User: A histidine, the kind of residue Hpt domains use to relay phosphate, sits in a helical site on my target, an Hpt domain protein from Alphaproteobacteria. The binder is a nanobody, numbered sequentially rather than by an antibody scheme.

Target: MGQRERRCAMIHWPRVTQLREEVGAEDFEEVVDLFLEEVEEVITRLRQAPDRSLLEKDLHFLKGSALSLGFQSFSALCQDGERQSAAGHADTVDLDAIINSFEASKSVFQSELPGHI

Starting nanobody: QLQLVESGGGLVQAGGSMRLSCAASRSIFALMMGWHRQAPGKQRELVAAISRRGTIIDDSVKGRFTISRDNTKNTVYLQMNSLKVEDTAVYYCARSLFELSPRVYWGQGTQVTVSS

What do the comparisons rest on?

Expert: All structures and outcomes here are computed, with none measured by experiment. Each mutant is made from the current lead, the best design so far, and compared with it.

User: Does F29A make the binder stick better?

Expert: Yes, it improves predicted binding and becomes the current lead. In CDR1, F29 has no stable target contact, and alanine only grazes the target's D27. Shedding an unused bulky ring may help the loop settle.

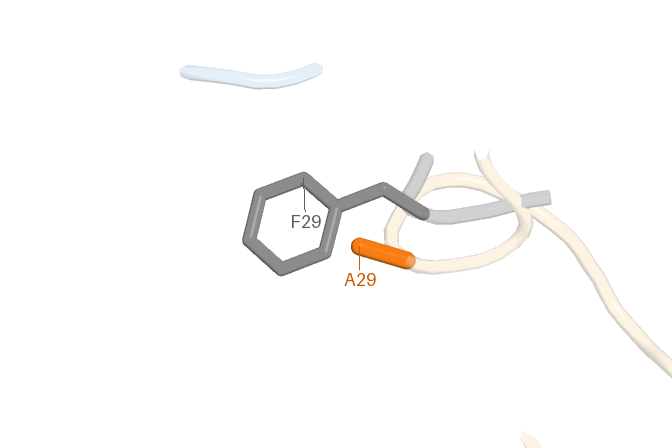
F29A, with the old side chain gray and the new orange; target residues, blue in close-ups, are too distant to appear here. Only one of the repeated predictions is pictured each time, with dashes for its possible hydrogen bonds; the text follows the consensus of the predictions, so the two can differ.

User: Would I57Y be a step backward?

Expert: No, the prediction is more like standing still. Neither side chain at this CDR2 position holds a contact with the target, and the current lead keeps isoleucine.

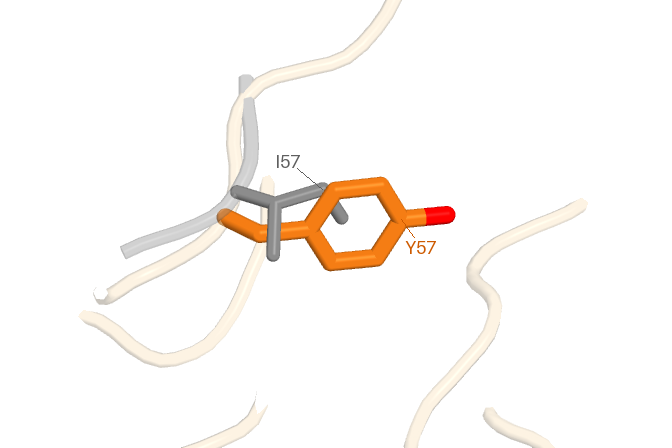
I57Y, with no target residue near enough to draw.

User: Tell me whether Y105T gains or loses affinity.

Expert: It loses a great deal of predicted affinity. Y105 in CDR3 rests against the target's E38, whereas the threonine mutant cannot be placed reliably. Threonine is probably too short to supply the ring's packing.

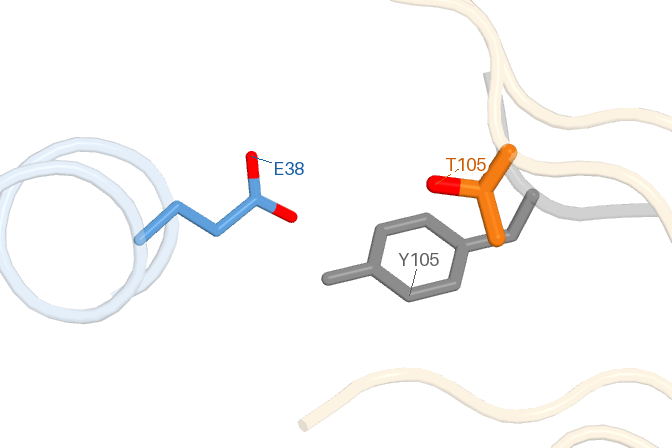
Y105T beside the target's E38.

User: Would you keep L100D or drop it?

Expert: Keep it; modelled binding improves greatly, so it joins F29A in the current lead. L100 in CDR3 has no lasting partner, but aspartate hydrogen-bonds to the target's H60, including through backbone. A polar residue seems to suit that histidine better.

The binder also shifts. Its R26 gains a salt bridge to the target's E30, while its S27 gains packing and a backbone hydrogen bond there. Its A30 leaves the target's D27, and its R52 gives up salt bridges to the target's E26 and D27. The benefit may reflect this whole rearrangement.

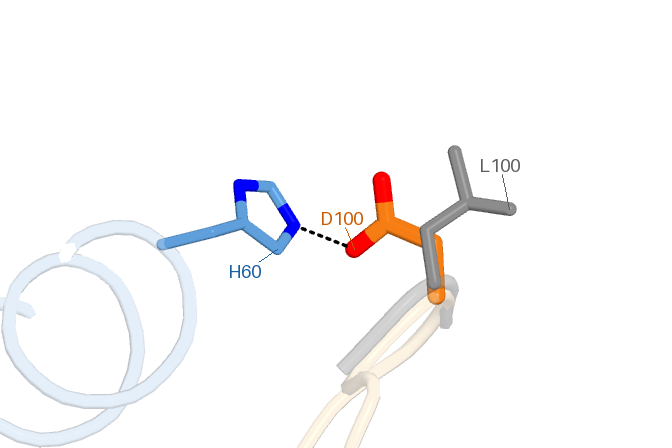
L100D beside the target's H60, with the old binder laid onto the new pose.

User: On this lead, does I57Y leave binding unchanged?

Expert: No, predicted binding goes up, and the replacement is carried forward. Position 57 still makes no steady contact, but the binder's A29 now packs against the target's D27, and its A30 against the target's E22. The effect looks indirect, and shows that one replacement can fare differently in different backgrounds.

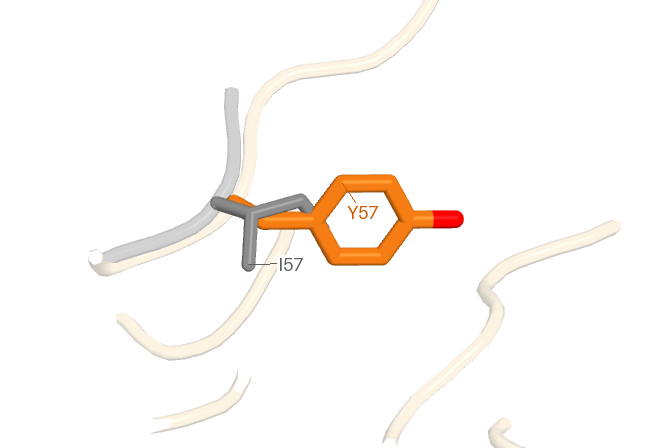
I57Y, again with no target residue within drawing range.

User: Does R26K damage the interface?

Expert: Yes, binding is expected to suffer badly. R26 in CDR1 forms salt bridges with the target's E30 and E37 and lies against its L34. Lysine keeps only the E37 bridge. The charge is the same, so arginine's broad, forked tip is probably what spans both acids.

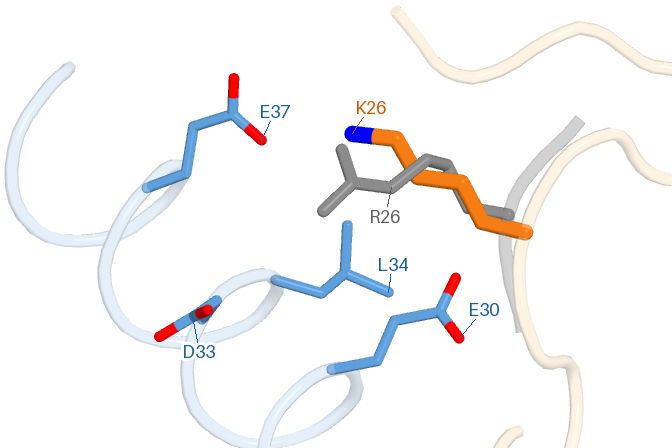
R26K among the target's E30, D33, L34 and E37.

User: Does R26Y give a tighter hold?

Expert: No, it makes predicted binding worse. Tyrosine loses the salt bridges and merely brushes the target's E30, and the binder's S27 lets go of that glutamate too. A neutral ring appears a poor match for this acidic patch.

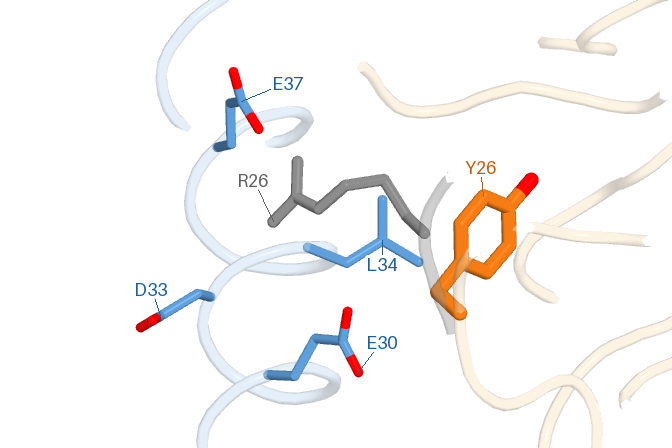
R26Y with the target's E30, D33, L34 and E37.

User: Would L97I set the binder back?

Expert: Yes, computed binding worsens sharply. L97 in CDR3 nestles against the target's F35, E38 and F61. Isoleucine instead meets V31, L34 and F35 in a shifted pose, and the binder's R26 and S27 lose their bonds to the target's E30. Both side chains are hydrophobic and equal in size, so branching nearer the backbone is the likely problem.

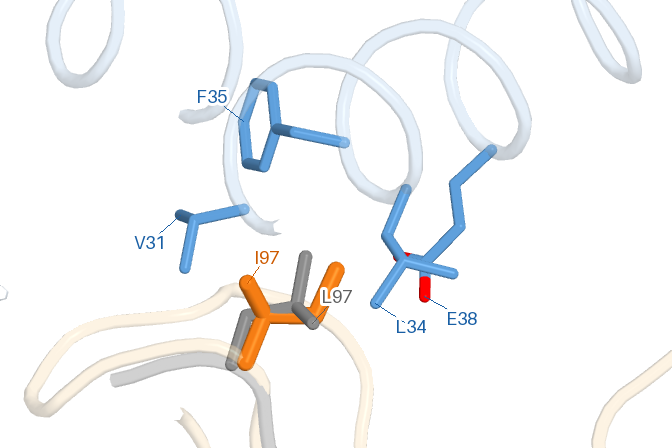
L97I near the target's V31, L34, F35 and E38, with the old binder laid onto the new pose.

User: Does the S101L mutant gain or lose affinity?

Expert: It loses heavily in the prediction. S101 in CDR3 only skims the target's F61, yet with leucine no dependable pose emerges. There may be no room for a larger side chain, though so light a contact does not settle the cause.

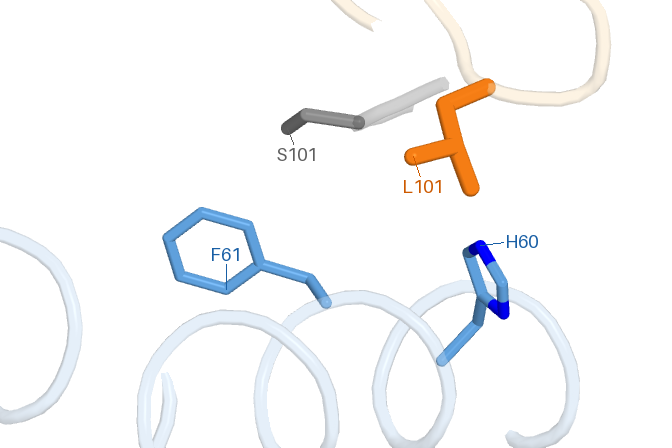
S101L near the target's H60 and F61, with the mutant laid onto the earlier pose.

User: Is F98R one to keep or drop?

Expert: Drop it; predicted binding suffers severely. F98 in CDR3 lies across the target's F61, G64 and S65, where the small glycine and serine plausibly leave a shelf for a flat ring. The mutant with flexible, charged arginine finds no convincing placement.

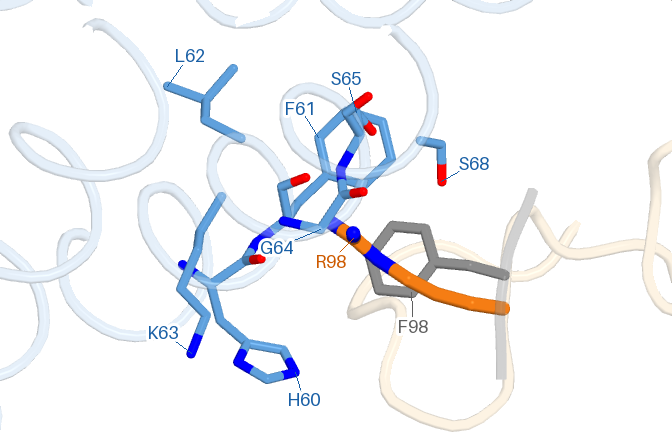
F98R near the target's F61, G64 and S65, with the mutant laid onto the earlier pose.

User: Does binding stay the same with S27Y?

Expert: No, modelled binding goes far down. S27 in CDR1 packs against the target's E30 and makes a backbone hydrogen bond to it. Tyrosine packs and hydrogen-bonds with the target's D27 instead, while the binder's A29 and A30 lose their packing. The large ring may prop the loop away from the surface.

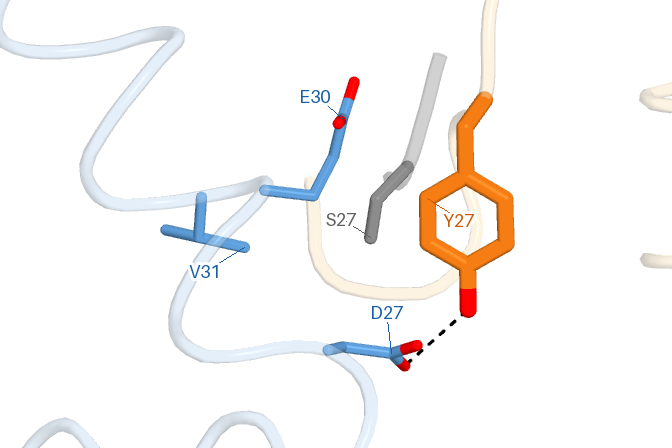
S27Y beside the target's D27, E30 and V31.

User: Can you tell me whether F98N harms the interface?

Expert: Yes, the predicted harm is large. Asparagine hydrogen-bonds to the target's S65 but gives up the ring's packing across F61, G64 and S65, and some CDR1 contacts disappear too. The new bond apparently cannot repay those losses.

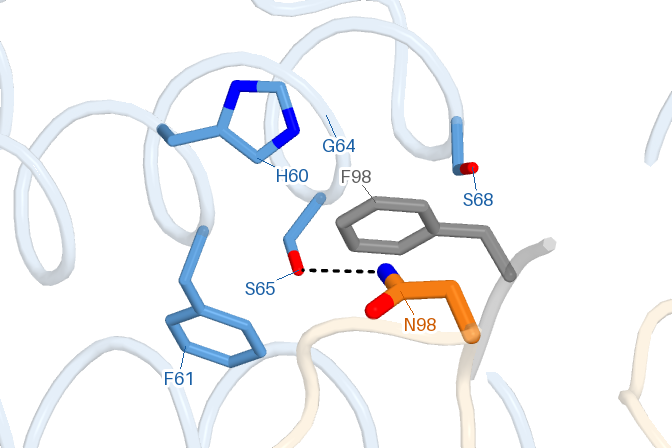
F98N with the target's H60, F61, G64, S65 and S68.

User: Does R26M help the binder stick?

Expert: No, it makes computed binding much worse. Methionine lies against the target's E30 and L34 but cannot form salt bridges. The pose moves, and the binder's S27 loses its hold on the target's E30. A long side chain without arginine's charged tip seems insufficient.

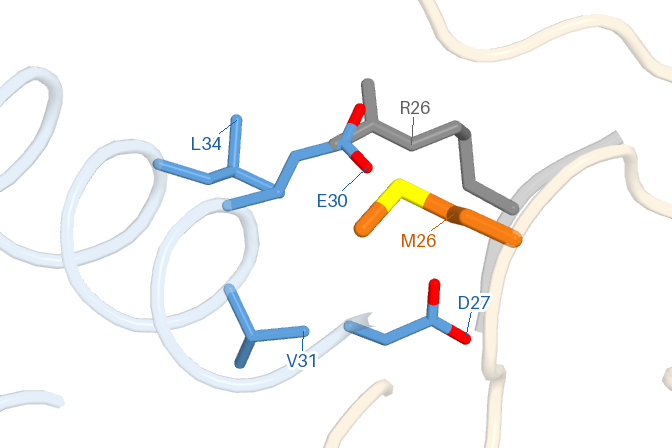
R26M near the target's D27, E30, V31 and L34, with the old binder laid onto the new pose.

User: Would Y105L be a step backward?

Expert: Yes, predicted binding worsens. Leucine loses tyrosine's contact with the target's E38 and finds no steady substitute, although the binder's L31 picks up the target's L34. Together with the threonine mutant, this suggests the ring's reach matters.

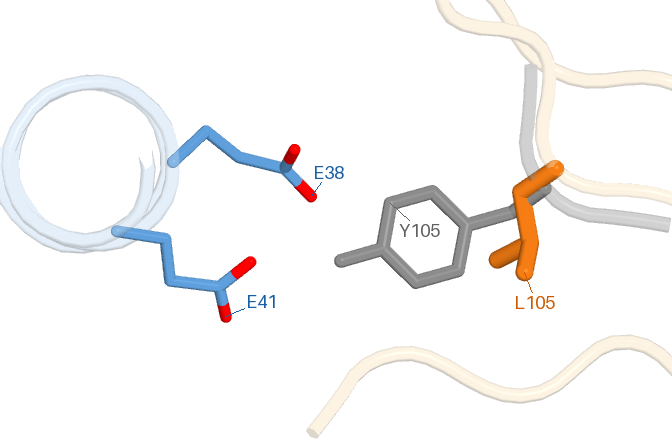
Y105L beside the target's E38 and E41.

User: Tell me which way affinity moves with F98I.

Expert: Predicted affinity falls. Isoleucine leaves the target's F61, G64 and S65 for its L19 and F35, and in the shifted pose the binder's R26 loses the target's E30 and L34. Being hydrophobic does not appear enough to replace the flat ring.

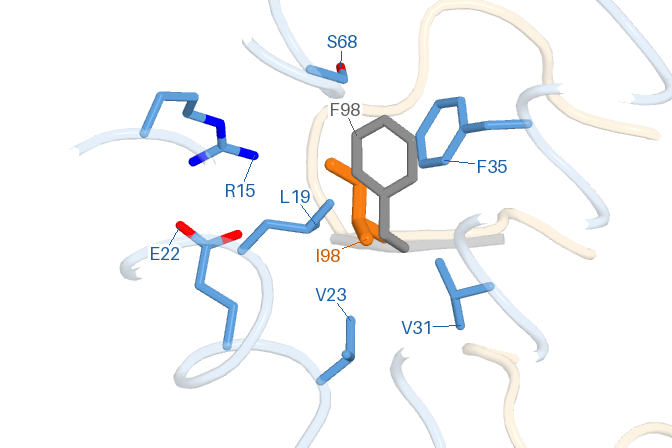
F98I near target residues including L19 and F35, with the old binder laid onto the new pose.

User: Would you keep R52K?

Expert: Drop it; modelled binding suffers greatly. R52 in CDR2 packs against the target's E22 and forms a salt bridge with it. Lysine pairs with the target's D27 instead, the binder moves, and its R26 and S27 lose their bonds to the target's E30. Arginine's reach and shape may help fix the overall pose.

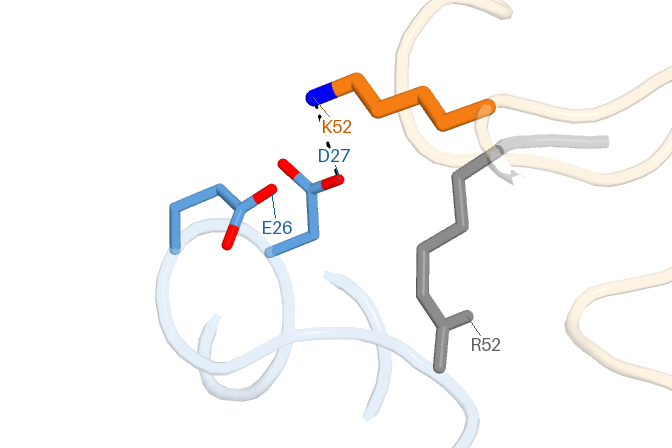
R52K near the target's E26 and D27, with the old binder laid onto the new pose.

User: Does F98T leave binding unchanged?

Expert: No, predicted binding drops steeply. Threonine touches the target's F35 in an altered pose, abandoning F61, G64 and S65, and the binder's S27 comes off the target's E30. Like the other replacements here, it probably lacks the broad aromatic face this surface suits.

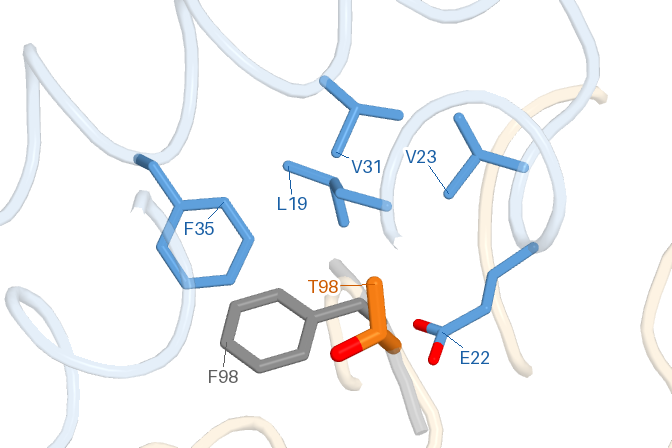
F98T near target residues including V31 and F35, with the old binder laid onto the new pose.

User: Which design comes out best overall?

Expert: The one carrying F29A, I57Y and L100D. It is predicted to bind far better than the start, and its interface is modelled with confidence.

Final nanobody: QLQLVESGGGLVQAGGSMRLSCAASRSIAALMMGWHRQAPGKQRELVAAISRRGTIYDDSVKGRFTISRDNTKNTVYLQMNSLKVEDTAVYYCARSLFEDSPRVYWGQGTQVTVSS

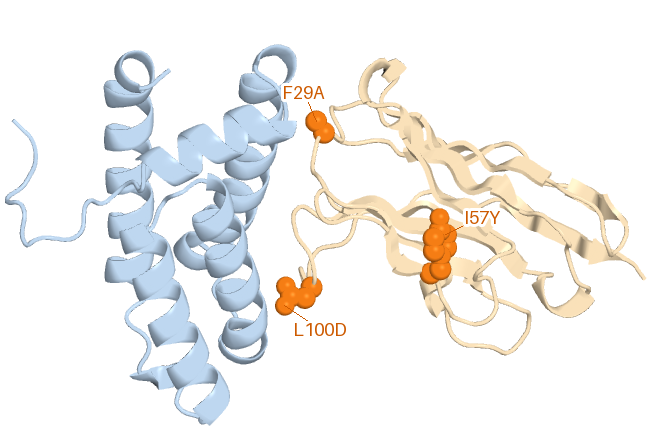
The whole final complex, with the target pale blue, the binder pale orange and side chains that differ from the start as orange spheres.

User: What does this target want from a binder?

Expert: The predictions favor closely fitted hydrophobic packing surrounded by arginines that meet the target's acids. At the center, they favor the binder's L97 against the target's F35 and F61, and its aromatic F98 over the target's F61, G64 and S65. Beside these, the binder's D100 hydrogen-bonds to the target's H60, and its Y105 covers the target's E38.

Arginine is preferred at binder position 26, for the target's E30 and E37, and at 52, for its E22. The binder's R95 and R103 also form salt bridges to the target's E38, though no mutant tests them. Small residues are favored at binder positions 27, 29 and 101, and tyrosine at 57 helps once D100 is present, apparently indirectly.

The predictions argue against adding bulk at those small positions, removing the rings at 98 and 105, and assuming a similar residue will do: lysine at 26 or 52 and isoleucine at 97 all carry a large computed cost.